# Substitutions in a nanobody modelled against a HigA antitoxin

The target was a HigA family addiction module antitoxin from Acaryochloris.

Target sequence: MLMHDPPHPGEVIQGLFLEPNEWTLTDVANALEVSPGNFSRLANGKISLSSDMAVRLSRVLGLEPLTWMRMQADHDIWNAQQENDHAELKRLAVKV

Starting nanobody (VHH), numbered sequentially along the chain: EVQLVESGGGLVQPGGSLTLSCAASGFTFSLYYMAWYRQAPGKKRELVAGISSGGGPAYMDSVKGRFTISRDNAKNSVYLQMNSLRAEDTAVYYCARVNFRRFPTDDPGTSWGQGTLVTVSS

Here is the predicted structure of the unmutated complex.
């Protein structure tokens, strides 16, 4: 089943980790050793999750780095489909 | 109203297995990220595993390779298969609906079940 409007990784950071643990954005940014401003933009879905950030998040919060990157990819693919799902494009036929 | 009812907890020997179940109602289950958290005595609640609406699992390192999260959207249910259980897995396990604040009609924050106790005896 395709995910309807998959969350940005920043929403997962806030929903799975910050809110249940009562951590602030600043606390987590400090633990990640990144600027609080840049981390806040990520957490609020304003920038994409980089592979470097995925490794940092894996160390500080948990989950595999690839899991973090898949969340970003799912989010981006959904948004691209909403912009234009390219339904007019045709599958190439196998020539006989 | 949102209801999450966990079951399947119990007493098990180290190395043993249990399957936890969570029956969900009161919301469109197929749209939500679901998770299992646990709380051991004297400790804060911690994430165990999560699962996207499309079935993509995520595991914390402490359980990866031993636990499997799954969902059945037709039955509005989330499962946690726990294998190779250890004494440190002893905790109350909670099913959670994760609110990413993407649905305007939903309350903010996480919705929690009542919990089911898993005891791994040494």
């Amino acid at each position: 089943m395709l995910m309807h409007d998959p969350p940005h990784p920043g929403e997962v950071i806030q929903g799975l980790f910050l809110e249940p643990n009562e951590w602030t954005l600043t606390d987590v940014a400090n633990a990640l050793e990144v600027s609080p401003g840049n981390f806040s933009r990520l957490a609020n879905g304003k920038i994409s999750l980089s592979s470097d950030m995925a490794v940092r998040l894996s160390r500080v919060l948990g989950l595999e780095p690839l899991t973090w990157m898949r969340m970003q990819a799912d989010h981006d693919i959904w948004n691209a489909q909403q912009e234009n799902d390219h339904a007019e494009l045709k599958r190439l036929a196998v020539k006989v | 109203e949102v209801q999450l009812v966990e079951s399947g907890g119990g007493l098990v020997q180290p190395g043993g297995s249990l399957t936890l179940s969570c029956a969900a109602s009161g919301f469109t289950f197929s749209l939500y990220y679901m998770a299992w958290y646990r709380q051991a005595p004297g400790k804060k609640r911690e994430l165990v595993a999560g699962i996207s609406s499309g079935g993509g699992p995520a595991y914390m390192d402490s359980v990866k390779g031993r636990f499997t999260i799954s969902r059945d959207n037709a039955k509005n249910s989330v499962y946690l298969q726990m294998n190779s259980l250890r004494a440190e897995d002893t905790a109350v396990y909670y099913c959670a609906r994760v609110n990413f604040r993407r649905f305007p009609t939903d309350d903010p924050g996480t919705s929690w079940g009542q919990g089911t106790l898993v005891t791994v005896s040494s």

All structures and binding outcomes described here were predicted by computation, and none was measured.

## G56D

The first design replaced G56 in the nanobody's CDR2 with aspartate, and predicted binding was improved over the start. The glycine had made no consistent contact with the target, whereas the carboxylate formed a salt bridge with target R70. It also lay near the like charge of target D74, but the attraction appeared to outweigh that repulsion. This design became the incumbent, the sequence on which further changes were made and against which they were judged.

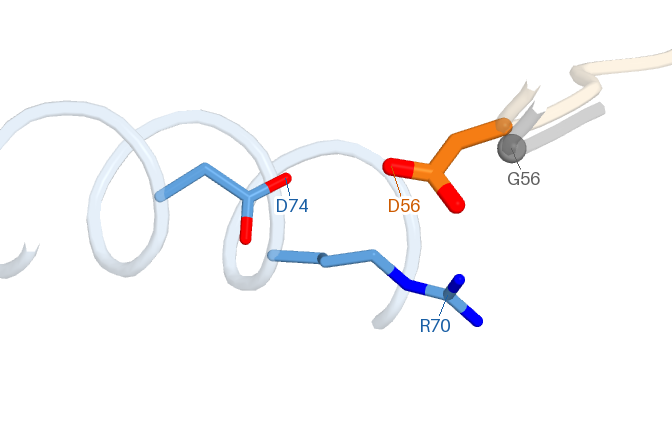
G56D is shown with target R70 and D74, with the old residue in gray, the new side chain in orange and the target residues in blue. Throughout, dashed lines are the polar contacts of just the one model drawn; the text follows the consensus of the predictions, so the two can differ.

## R101T

Changing R101 in CDR3 to threonine reduced predicted binding. Both side chains only grazed target E11. The neighbouring binder residue R102 gained packing and a salt bridge with E11, along with a hydrogen bond to the backbone of target P6, so the contacts did not explain the decline. Arginine was retained.

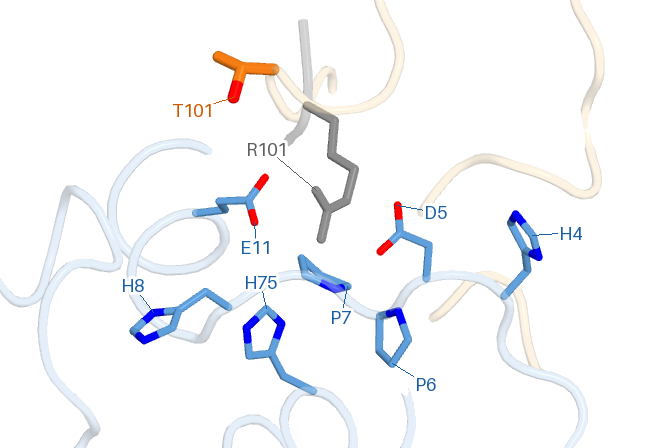
R101T is shown with target E11, H75 and the stretch from H4 to H8.

## S53M and A58T

The CDR2 pair S53M and A58T was predicted to bind far worse than the incumbent. Beforehand, S53 had lightly touched target M3 and A58 had rested against target L63. The variant could not be placed reliably on the target, so its contacts were unknown and the loss could not be assigned to either change. Both were discarded.

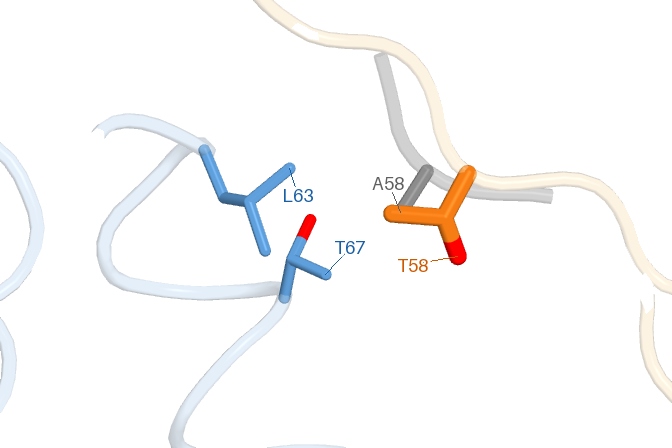
A58T is shown beside target L63 and T67.

## L31K and V98I

With L31K in CDR1 and V98I in CDR3, predicted binding was essentially unchanged. Neither leucine nor lysine at position 31 engaged the target consistently, and I98 lay against target G15 and L16 just as valine had. The added methylene reached no new partner, which was consistent with the neutral result. The incumbent was kept.

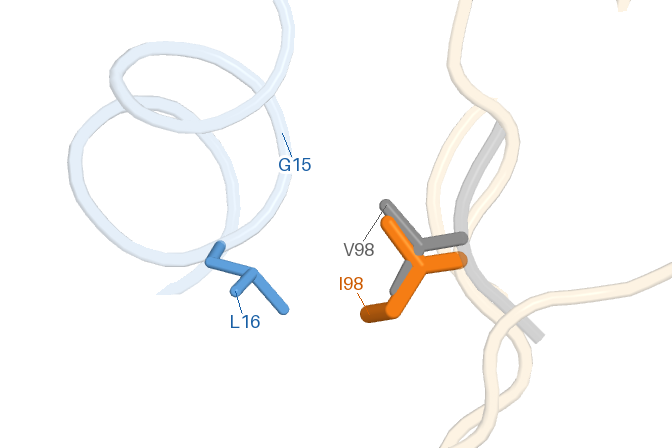
V98I is shown with target G15 and L16.

## S53T

The single CDR2 change S53T left predicted affinity about the same. Threonine, like serine, only brushed target M3. A small hydroxyl-bearing side chain at this edge of the interface could apparently carry an extra methyl group without cost or benefit. The change was not carried forward.

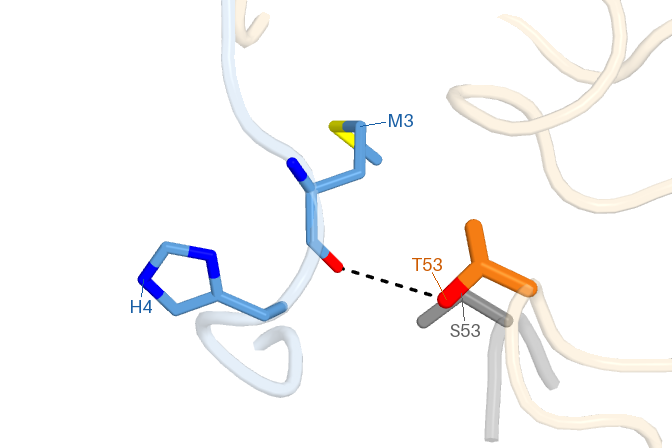
S53T is shown near target M3 and H4.

## Y59L

The design carrying Y59L in CDR2 was inferior by the score. Tyrosine and leucine each made only marginal contact with target L63, so direct contacts offered no explanation. The aromatic ring may have helped to support the nanobody's own structure, since the flanking residues A58 and M60 both met the target. Y59 stayed.

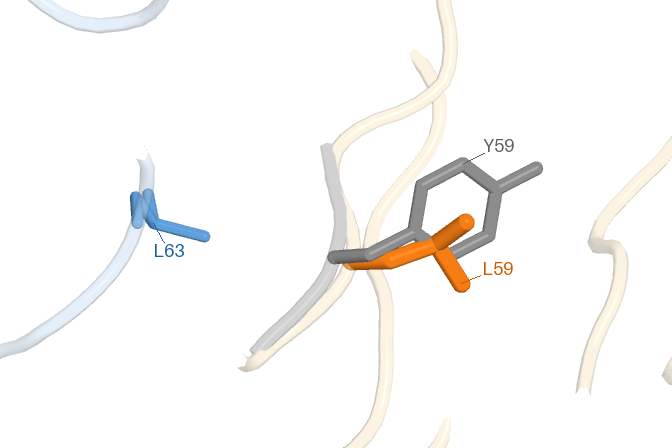
Y59L is shown next to target L63.

## S53V and F100H

Combining S53V in CDR2 with F100H in CDR3 greatly reduced predicted binding. In the incumbent, S53 scarcely reached target M3, while F100 was seated against target P7, E11, V12 and G15. No dependable binding arrangement emerged for the variant. Exchanging a well-packed phenyl ring for a more polar imidazole was a plausible cause, although its effect could not be separated from that of the valine. Neither change was kept.

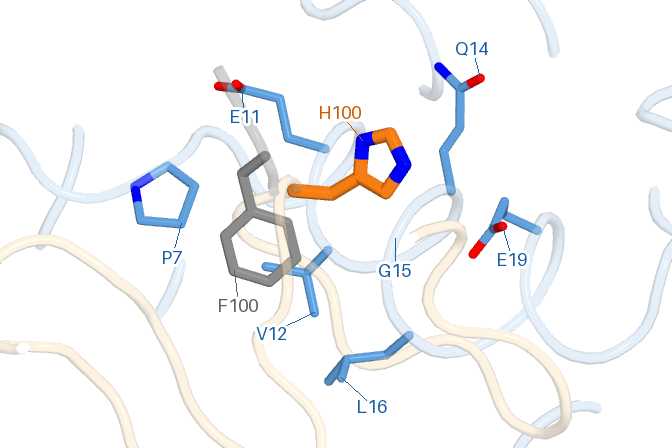
F100H is shown with the variant laid onto the earlier design's pose, among target residues including P7, E11, V12 and G15.

## G54L and T110K

G54L in CDR2 and T110K in CDR3 were together predicted to destabilize the complex. Position 54 went from a glancing contact with target M3 to packing against target L2. Meanwhile, the hydrogen bond from T110 to target E19 disappeared, and the lysine found no lasting partner despite its complementary charge. The lost bond may have outweighed the new packing, or the loop may have needed the flexibility of glycine. The incumbent stood.

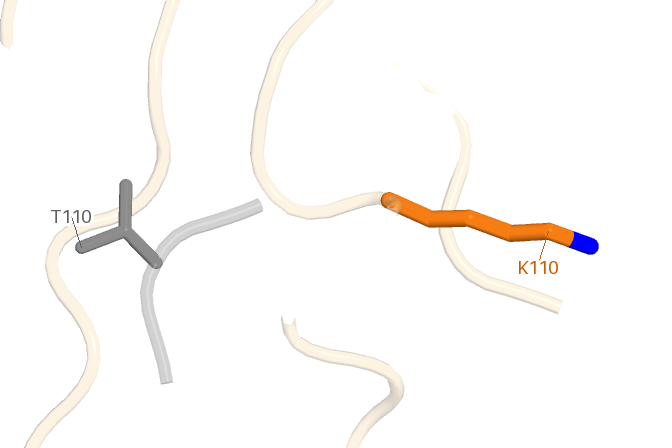
T110K is shown with the old binder laid onto the new pose, with no target residue close enough to be drawn.

## F100G

Predicted affinity was far lower when F100 in CDR3 alone was changed to glycine. This removed the ring that had covered target P7, E11, V12 and G15, and the modelled nanobody no longer settled into a trustworthy position. The result suggested that F100 anchored the interface through nonpolar packing, though glycine could also have loosened the loop. Phenylalanine was retained.

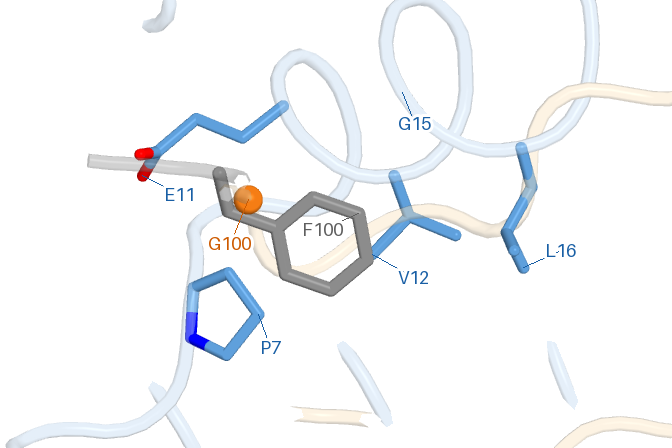
F100G is shown with the variant laid onto the earlier design's pose, alongside target P7, E11, V12, G15 and L16.

## A58F and G109F

The design with A58F in CDR2 and G109F in CDR3 was predicted to bind better. Where alanine had reached only target L63, F58 spanned target L16, L63, T67 and M71, a largely hydrophobic patch suited to a broad aromatic ring. F109 packed against target E19, whereas glycine had had no regular partner, and binder Y33 gained contact with target V12. The benefit could not be divided between the changes, and both entered the new incumbent.

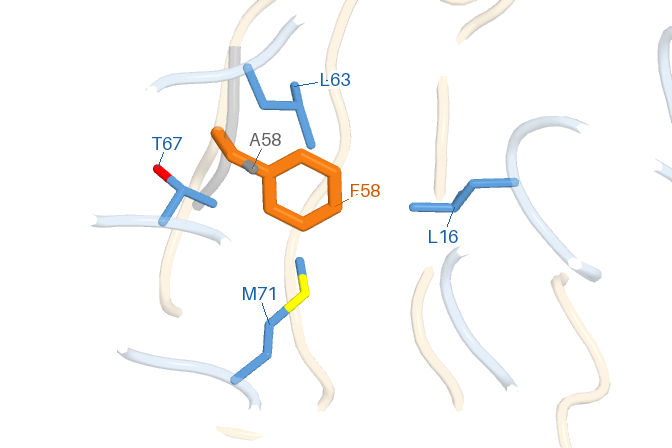
A58F is shown with target L16, L63, T67 and M71.

## F58L

Replacing the new F58 with leucine lowered predicted affinity. Leucine kept contact with target L63 and M71 but lost L16 and T67, while binder Y33 shifted from target V12 to L16. Hydrophobicity alone therefore seemed insufficient here, and the reach and flat face of the ring probably mattered too. F58 remained in place.

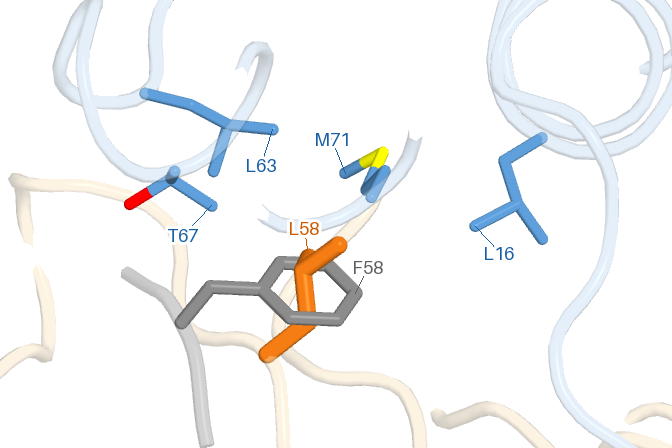
F58L is shown among target L16, L63, T67 and M71.

## S52W

S52W in CDR2 was predicted to destabilize the complex severely. Serine had packed against target M3, and tryptophan extended this to target P7 and M71. Elsewhere, binder F58 lost target T67 and binder Y33 lost target V12, although binder D56 also escaped the like charge of target D74. The bulky indole may have won its contacts by disturbing the fit of its neighbours. The change was rejected.

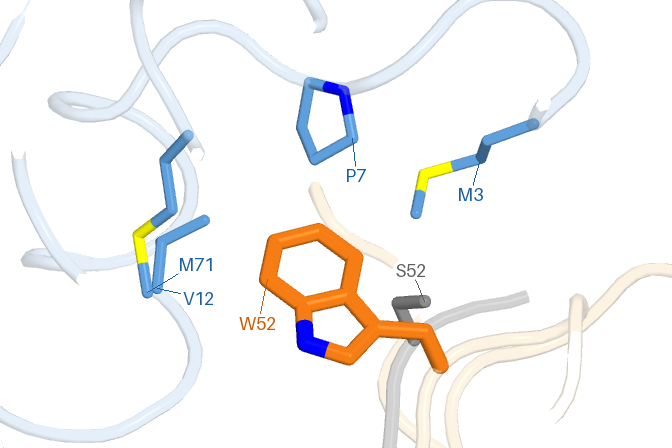
S52W is shown with target M3, P7, V12 and M71.

## F58V and R102K

The design pairing F58V in CDR2 with R102K in CDR3 was far inferior by the score. Valine held on to target L63 and T67 but not L16 or M71, and binder Y33 again traded target V12 for L16. Neither arginine nor lysine at position 102 had a persistent contact in this comparison. Poorer coverage of the hydrophobic patch would agree with the F58L result, but a contribution from R102K could not be excluded. Both changes were dropped.

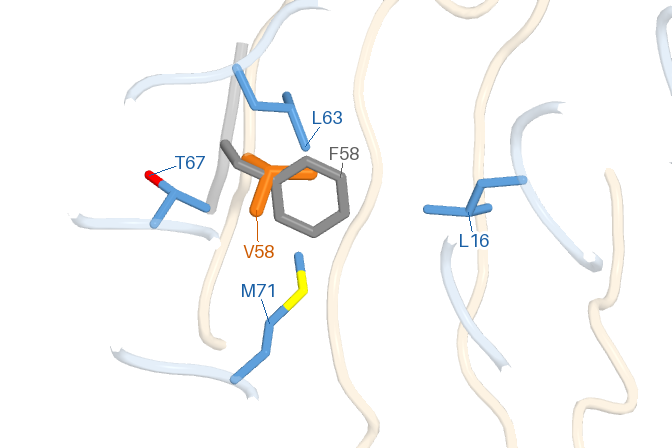
F58V is shown beside target L16, L63, T67 and M71.

## V98T

Changing V98 in CDR3 to threonine improved predicted binding. Valine had packed against target G15 and L16, whereas threonine only skimmed L16, and binder Y33 lost its contact with target V12. These losses did not account for the gain. Threonine preserves the branched shape of valine while replacing a methyl with a hydroxyl, which might have suited a partly exposed site. This design became the incumbent.

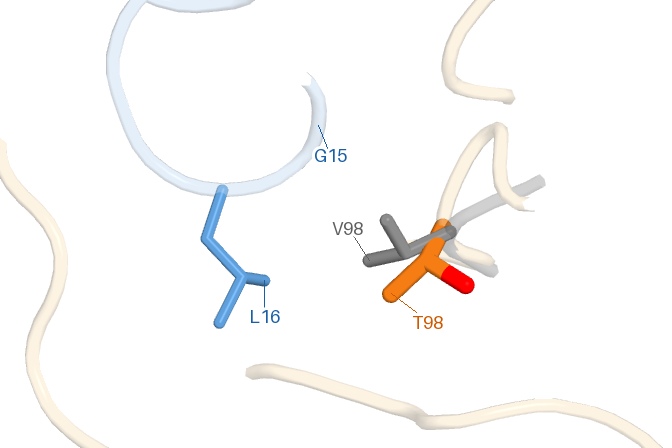
V98T is shown with target G15 and L16.

## S53T and G54Y

Predicted binding was sharply reduced by the adjacent CDR2 changes S53T and G54Y. Both original residues had lightly touched target M1 and M3. Afterwards, T53 had no stable contact and Y54 lay against target H4. Binder T98 gained packing with target L16, but binder Y33 and S52 both lost target M3, and binder F58 lost target M71. Because S53T alone had been neutral in an earlier background, the large tyrosine was the likelier source of disruption. Neither change was adopted.

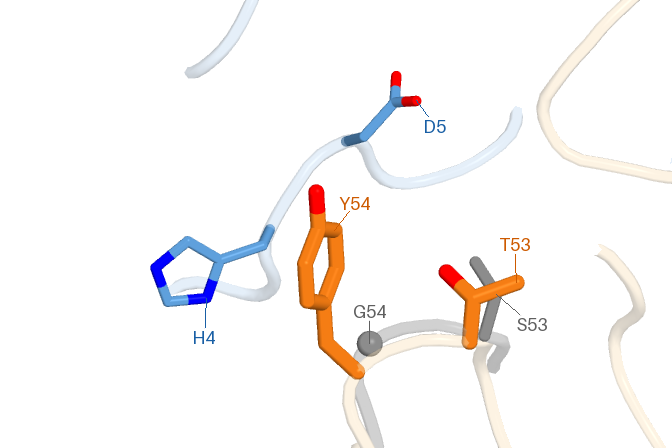
G54Y and S53T are shown with the old binder laid onto the new pose, near target H4 and D5.

## Y59V and F100H

The design combining Y59V in CDR2 with F100H in CDR3 was predicted to bind much worse. In the incumbent, Y59 had only just reached target L63, while F100 had contacted target P7, E11, V12, G15 and L16. The variant's placement was too uncertain for its contacts to be read. Single changes at each position had already been unfavourable, so either or both could have contributed. The incumbent was retained.

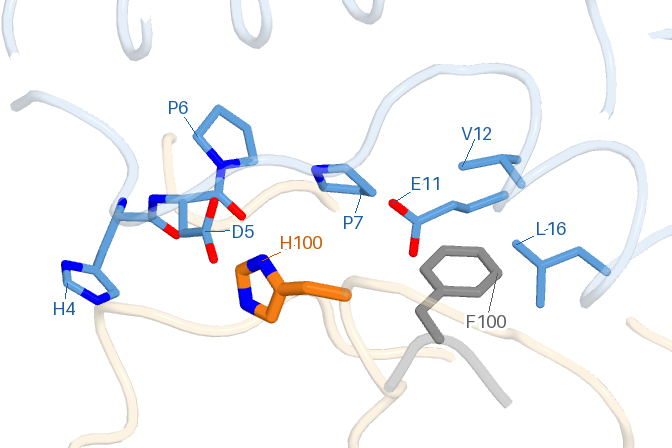
F100H is shown with target residues including P7, E11, V12 and L16.

## The resulting design: G56D, A58F, V98T and G109F

The best design overall carried G56D, A58F, V98T and G109F. It was predicted to bind far better than the starting nanobody, and its interface was modelled with confidence.

Final sequence: EVQLVESGGGLVQPGGSLTLSCAASGFTFSLYYMAWYRQAPGKKRELVAGISSGGDPFYMDSVKGRFTISRDNAKNSVYLQMNSLRAEDTAVYYCARTNFRRFPTDDPFTSWGQGTLVTVSS

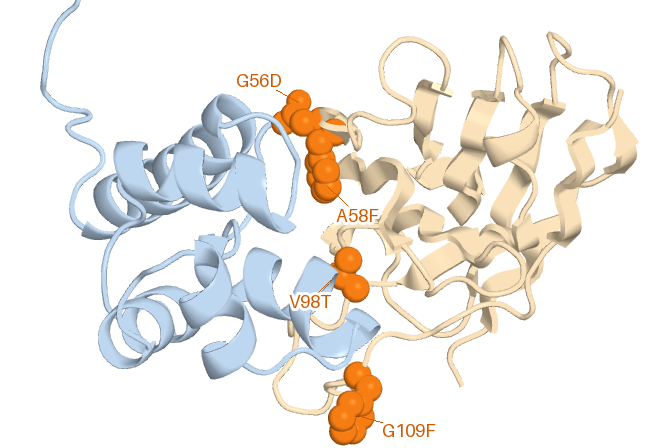
The whole final complex is shown with the target in pale blue, the binder in pale orange and the side chains that differ from the start as orange spheres.

## What the predictions favoured against this target

The predictions favoured an interface built around two binder phenylalanines. F100 covered target P7 and the helical residues E11, V12, G15 and L16, and every design that replaced it fared far worse. F58 spanned target L16, L63, T67 and M71, where designs with smaller side chains were inferior.

The nanobody framework supplied further contacts, although no change tested them. L47 and M60 met target F17, with M60 also reaching target G62 and L63. Y37 and W112 rested against target P20, and Y37 hydrogen-bonded to the backbone of target L16. K64 formed a salt bridge with target E64, despite the like charge of binder D61 nearby.

Among the polar positions, the preferred binder residues were aspartate at 56 and threonine at 98 and 110, with T110 hydrogen-bonded to target E19. Not every contact that accompanied a gain persisted: the final model showed neither the D56 salt bridge with target R70 nor the F109 packing with target E19, and D56 still lay near target D74. Binder R102 changed partners between models, ending with a hydrogen bond to the backbone of target D5.

Near target M3, which binder Y33 and S52 contacted, the predictions favoured keeping positions 52 to 54 small. Every design that placed a large side chain there was inferior, even when it made new contacts, although only S52W tested such bulk alone. The changes to avoid were therefore crowding this part of CDR2, giving up either central phenylalanine, and replacing Y59 or R101 merely because they had little direct contact with the target.